# Nanobody mutations against the flagellar protein FlbT

The target is the flagellar protein FlbT from Oryzomonas rubra.

Target sequence: MPLKLTLKPQEKVIIGGAVVKNGASTSHFTIENNVPVLRQADILTEAEATTPCRRIYLALQLMYIDEDNCAVTLPIFSALVDELLEAVPSMKELISKTNQYTLNKEYYQALKQAKKLIAYEEELLINVSKSC

Starting nanobody, numbered sequentially along the chain: QVQLVESGGGLAQAGGSLRLSCAASGRTITWIYAAWFRQPPGKEREFVAAGWWNNPSTYYADSVKGRFTISRDNAKNTVYLQMNSLKPEDTAVYYCAAVVSSDDDSDGARDYWGQGTQVTVSS

In silico complex, binder last:
């Protein structure tokens, strides 16, 4: 199904593994074929990957945008999953679902699950800081 | 454009040590993580070790845990694999791999591989 995109001035988007930065004006176009797309709001930078769940998201993002060259990333993803399962048992079902999508190479669905991991992690951090 | 070049391979005796180096060249690079893989004779390439560039977290295959250590030198854009207590089973071509990115270029984050360096461990 074609995807219509409207990009703000200077907005970045990842399309089929290419990083595209829009120019000075709003742009409108359609992606006619099925390729990986990540809008700027969904792109996590390496500088932002400061927590275990954000590192999981970044690993999935890398595998989603460049599936052909991701042999390096999968072992790191697997290790992060194992560490999180040991450290935070309450995340077990969310992590397992994320891992299932990843093993099935459904990376966009895995990214959507990983957003839930990040949200849960943020709730845990907020609750810890308020319990003083 | 990034090139990874491994060095430090060679012959070692069982129980011995070797230190592999992997130097990156290229203009502006931001490492995300680096890894070592190996391909034993007649076998498929297998994972050895990996580490985040900006984080001390490291990961190892079970067969090398406690014997091998991955490390890096940010100033030299170099990653290392310290291999201690070497076994004949460690004989393989060792490959450096990395995921790197640049905020200012058009390529984003990419996997890069070195050409490999031979390690041979005699009994």
């Amino acid at each position: 199904m074609p995807l219509k995109l409207t990009l703000k001035p200077q907005e970045k988007v990842i399309i089929g593994g290419a990083v595209v930065k829009n120019g000075a004006s709003t742009s409108h176009f359609t992606i006619e074929n099925n390729v990986p797309v990540l809008r700027q709001a969904d792109i996590l930078t390496e500088a932002e990957a400061t927590t275990p769940c954000r590192r999981i998201y970044l690993a999935l993002q890398l595998m989603y945008i460049d599936e052909d060259n991701c042999a390096v990333t999968l072992p790191i993803f697997s290790a992060l999953v194992d560490e999180l399962l040991e450290a935070v048992p309450s995340m077990k079902e969310l992590i397992s679902k994320t891992n299932q999508y990843t093993l099935n190479k459904e990376y966009y669905q895995a990214l959507k699950q990983a957003k839930k991991l990040i949200a849960y992690e943020e709730e845990l951090l907020i609750n810890v800081s308020k319990s003083c | 454009q990034v090139q990874l070049v491994e060095s430090g391979g060679g012959l070692a005796q069982a129980g011995g040590s070797l230190r592999l180096s992997c130097a990156a060249s290229g203009r502006t690079i931001t490492w995300i993580y680096a890894a070592w893989f190996r391909q034993p004779p007649g076998k498929e390439r297998e994972f050895v070790a990996a580490g985040w560039w900006n984080n001390p977290s490291t990961y190892y295959a079970d067969s090398v845990k406690g014997r091998f250590t991955i490390s890096r030198d940010n100033a030299k854009n170099t990653v290392y694999l310290q291999m201690n207590s070497l076994k004949p089973e460690d004989t393989a071509v060792y490959y450096c791999a990395a995921v790197v990115s640049s905020d200012d270029d058009s390529d984003g984050a990419r996997d890069y591989w070195g050409q490999g360096t031979q390690v041979t461990v005699s009994s």

All structures and binding outcomes here are computed predictions, and none has been tested by experiment.

## V to L at position 99

Is this CDR3 mutant predicted to bind less well than the reference, the best design so far (here the starting nanobody)?

Result: Yes, less well. The binder's V99 rests against the target's L62, whereas the mutant cannot be placed reliably. Leucine is also hydrophobic, so its extra length or different branching may be the problem.

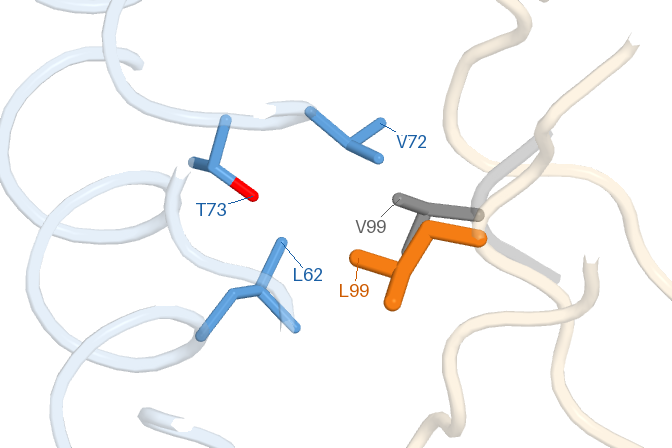
V to L at position 99 near target L62, V72 and T73, with the old side chain gray, the new one orange and target residues blue. The close-ups each come from a single predicted structure, whose polar contacts are dashed; the discussion ignores those that don't recur across predictions.

## V to Q at position 99

Would glutamine at this CDR3 position be expected to tighten or loosen the grip on FlbT?

Result: Loosen it. No dependable pose replaces valine's contact with target L62. With both leucine and glutamine faring worse, the site seems to prefer a compact, nonpolar side chain.

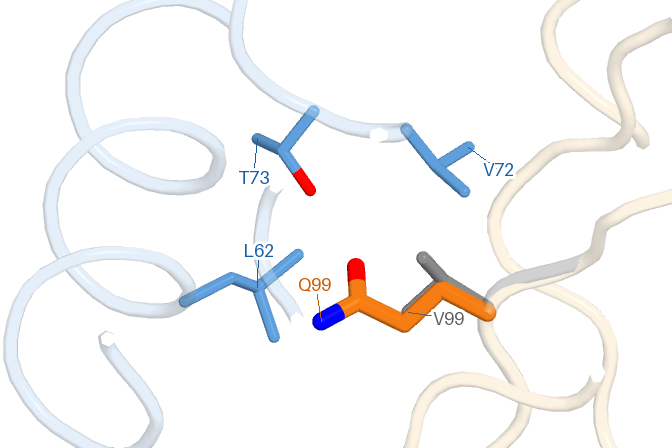
V to Q at position 99, overlaid on the reference pose, near target L62, V72 and T73.

## I to Q at position 32

Is predicted binding preserved, improved or reduced by this CDR1 mutation?

Result: Reduced. The binder's I32 lies against target E46. Glutamine could in principle hydrogen-bond to glutamate, but the mutant's placement is uncertain, and the lost nonpolar surface may matter more.

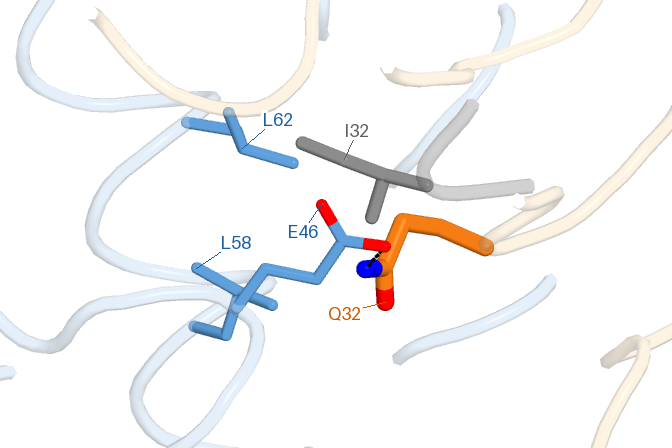
I to Q at position 32, with target E46, L58 and L62.

## I to F at position 32

Is the phenylalanine mutant predicted to bind less well than the reference?

Result: No, about as well. F32 keeps the contact with target E46 and also reaches L58 and L62. Binder N54 gains contact with target E46 and binder Y59 with I76, while binder W52 loses L80. These changes may offset each other, and the reference stays.

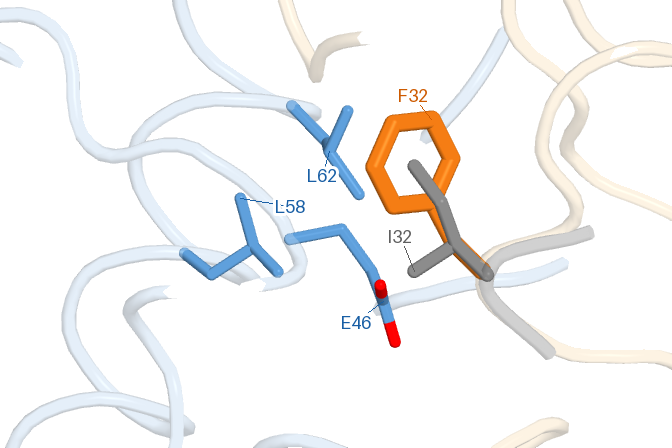
I to F at position 32, with target E46, L58 and L62.

## I to P at position 32

Would proline here tighten or loosen the modelled grip?

Result: Loosen it. Isoleucine's contact with target E46 gives way to an uncertain pose. Proline has less reach and restricts the backbone, which may distort CDR1.

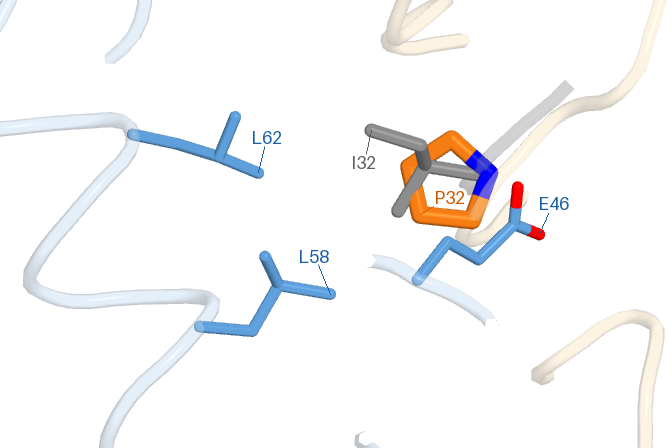
I to P at position 32, with target E46, L58 and L62.

## I to E at position 32

Is predicted binding preserved, improved or reduced with glutamate here?

Result: Reduced. No trustworthy pose emerges. A negative charge would plausibly be repelled by target E46, which isoleucine touches, and would suit the nearby leucines poorly.

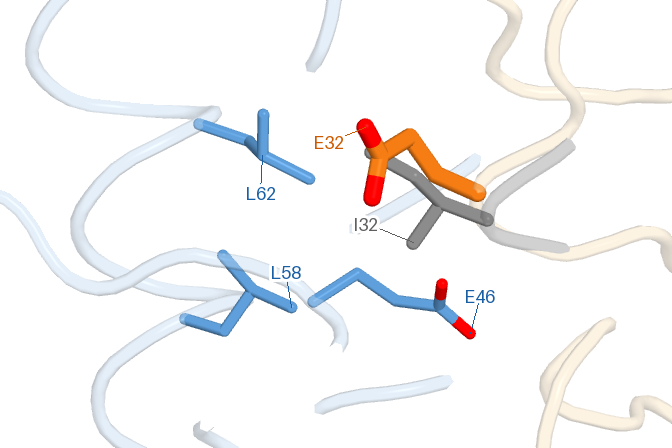
I to E at position 32, with target E46, L58 and L62.

## Y to A at position 59

Is this CDR2 mutant expected to bind less well than the reference?

Result: No, about as well, although its pose is doubtful. The binder's Y59 leans on target A79, and what alanine touches cannot be said. The ring may be dispensable, but the reference keeps it.

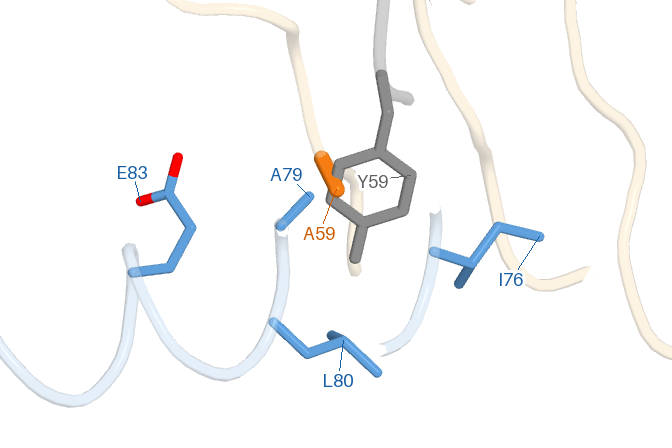
Y to A at position 59, with target I76, A79, L80 and E83.

## N to D at position 55

Would this CDR2 mutation tighten or loosen the predicted hold?

Result: Tighten it. The binder's N55 only grazes the target's R55, while aspartate settles against it and forms a salt bridge. Adding a complementary charge with little change in shape probably explains the gain. Binder F37 also picks up target P75, and binder W52 loses L80. This mutant becomes the reference.

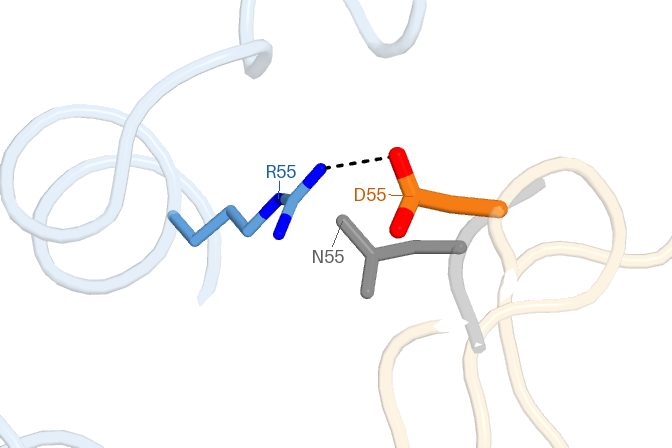
N to D at position 55, with target R55.

## I to R at position 32

Is modelled binding preserved, improved or reduced with arginine at this CDR1 position?

Result: Greatly reduced. Arginine might pair with isoleucine's neighbour, target E46, yet the mutant has no reliable pose. Only phenylalanine matches isoleucine here, suggesting a need for a sizeable hydrophobic group near target L58 and L62.

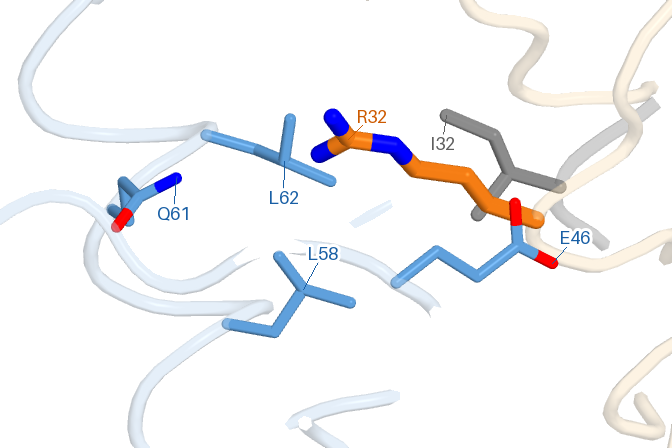
I to R at position 32, with target E46, L58, Q61 and L62.

## S to N at position 57

Is this CDR2 mutant predicted to bind less well than the reference?

Result: Yes, less well. The binder's S57 just brushes target R55, and the mutant's position is unclear. So faint a contact explains little, though asparagine may crowd the loop.

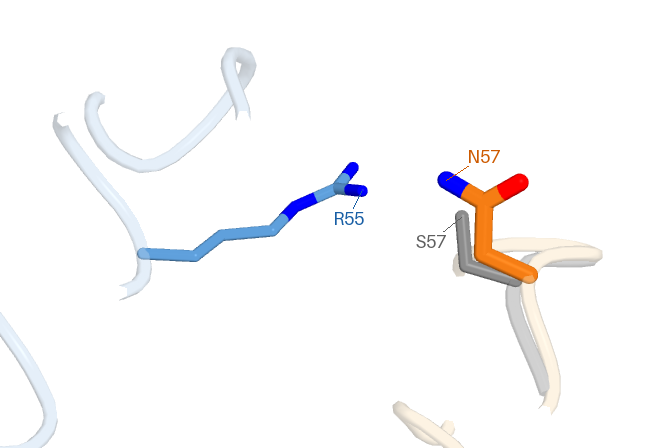
S to N at position 57, overlaid on the reference pose, near target R55.

## S to M at position 106

Would this CDR3 mutation be expected to tighten or loosen the grip?

Result: Neither, likely. The binder's S106 hardly reaches target V19, whereas methionine nestles against target L58 and L62. The hydrophobic pairing is sensible, and the contacts do not explain why it brings no gain. Serine stays.

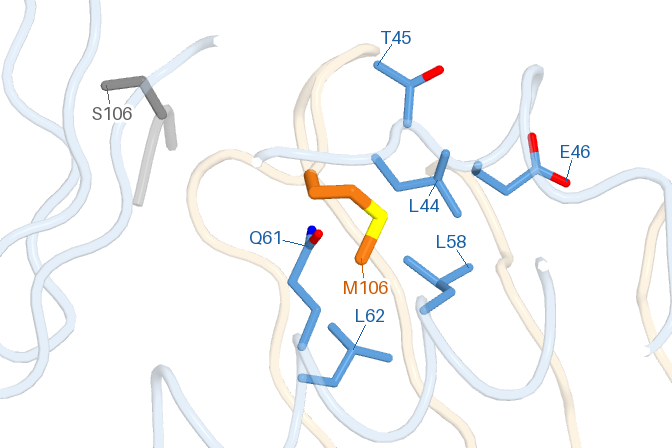
S to M at position 106, with the old binder overlaid on the new pose, near target L44, T45, E46, L58, Q61 and L62.

## Y to Q at position 59

Is predicted binding preserved, improved or reduced with glutamine at this CDR2 position?

Result: Preserved. Glutamine touches target A79 and L80, as tyrosine does in the current reference, and binder S57 moves against target R55. Like the alanine mutant, this suggests the ring is optional. The reference is unchanged.

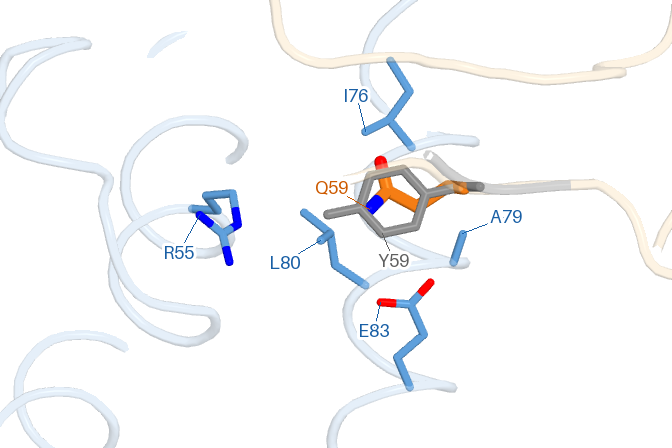
Y to Q at position 59, with target R55, I76, A79, L80 and E83.

## S to D at position 57

Is this CDR2 mutant expected to bind less well than the reference?

Result: Yes, far less well. Serine's slight contact with target R55 gives way to an unreliable pose. Both replacements here are larger than serine, so crowding may contribute, and aspartate may additionally repel the binder's own D55.

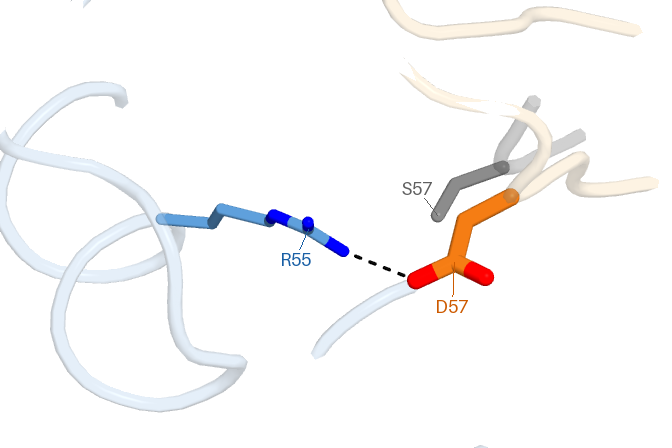
S to D at position 57, with target R55.

## Y to I at position 33

Would this CDR1 mutation tighten or loosen the modelled grip?

Result: Tighten it greatly. The binder's Y33 touches target L62, V72, T73 and I76 and hydrogen-bonds to T73. Isoleucine keeps T73 and I76 but gives up the hydrogen bond. Binder N54 gains a hydrogen bond to target E46 and binder Y59 reaches I76, while binder I32 leaves E46. A smaller hydrophobic side chain may let the loops seat better on this largely nonpolar patch. This mutant becomes the reference.

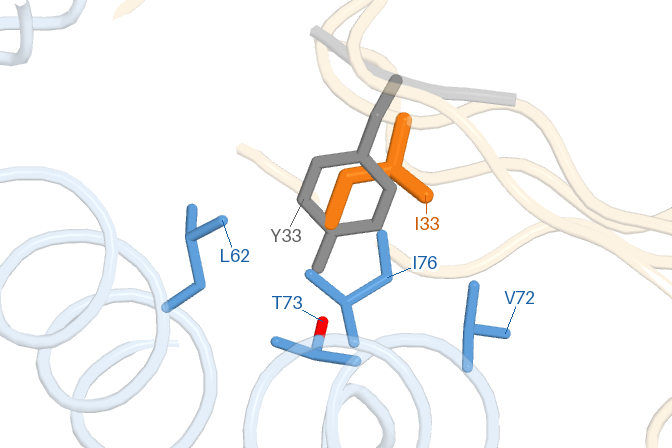
Y to I at position 33, with target L62, V72, T73 and I76.

## A to W at position 50

Is predicted binding preserved, improved or reduced by this CDR2 mutation?

Result: Sharply reduced. The binder's A50 already meets target I76, and the tryptophan mutant finds no convincing pose. There is probably too little room for its double ring.

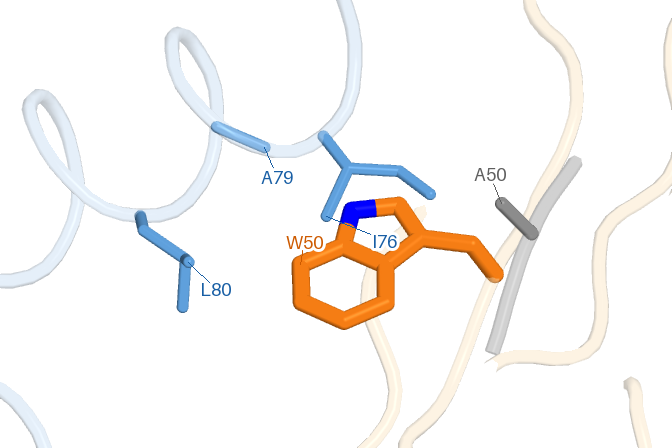
A to W at position 50, with target I76, A79 and L80.

## D to A at position 111

Is this CDR3 mutant predicted to bind less well than the reference?

Result: No, it is predicted to bind better. The binder's D111 sits against target N69 and V72, while A111 makes a backbone hydrogen bond to N69. Binder D107 gains contact with target I43, and binder W113 with A71. Removing a charge beside hydrophobic V72 and near acidic D68 of the target may let the loop approach more closely. This mutant becomes the reference.

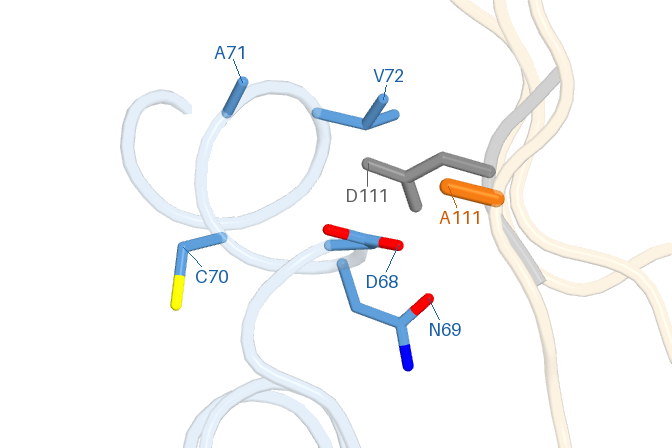
D to A at position 111, with target D68, N69, C70, A71 and V72.

## T to R at position 30

Would this CDR1 mutation tighten or loosen the predicted hold?

Result: Neither, likely. The binder's T30 only skims target E46, and arginine forms a salt bridge with it. However, binder N54 loses its packing against E46 and binder D107 against I43, which may cancel the benefit. Threonine stays.

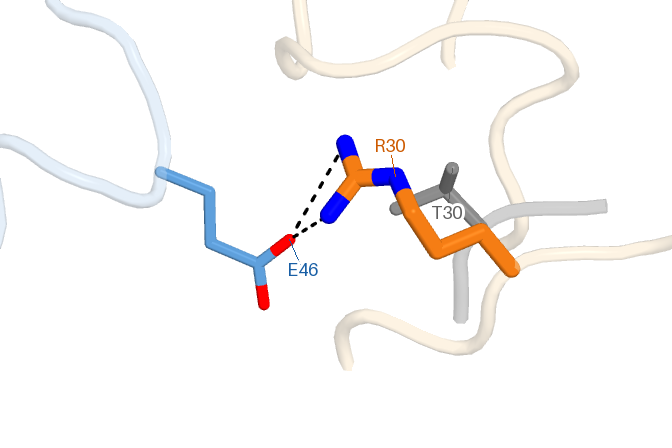
T to R at position 30, with target E46.

## The final design

The best design carries N to D at position 55, Y to I at position 33 and D to A at position 111. It is predicted to bind far better than the starting nanobody, with a confidently modelled interface.

Final sequence: QVQLVESGGGLAQAGGSLRLSCAASGRTITWIIAAWFRQPPGKEREFVAAGWWNDPSTYYADSVKGRFTISRDNAKNTVYLQMNSLKPEDTAVYYCAAVVSSDDDSDGARAYWGQGTQVTVSS

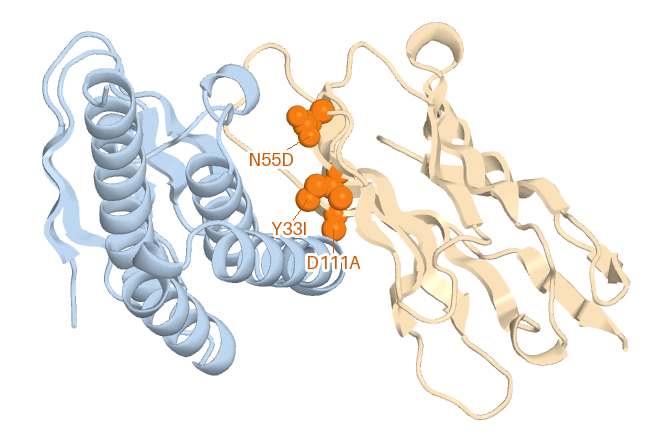
The final complex, with the target pale blue, the binder pale orange and the side chains that differ from the start as orange spheres.

## What FlbT wants from a binder

The predictions favor hydrophobic cover for the target's helical surface at L58, L62, V72, P75 and I76. Binder I32, I33, A50, W52 and V99 supply it, along with A97 and framework F37, F47 and W113. Fit matters: the models prefer isoleucine to tyrosine at 33, valine at 99, alanine at 50, and isoleucine or phenylalanine at 32.

Around this patch, they favor aspartate at binder position 55 to pair with target R55, and alanine at 111, whose backbone bonds to target N69. The final model also has binder N54 hydrogen-bonded to target E46, the backbone of binder A109 bonded to N69, and binder D107 in a salt bridge with target K12, though no mutant tests these positions. Binder positions 30, 59 and 106 tolerate the changes tried without gaining from them.

The predictions argue against polar, charged or proline residues at 32, longer side chains at 99, tryptophan at 50, and asparagine or aspartate at 57. An opposite charge nearby on the target does not by itself justify a charged side chain.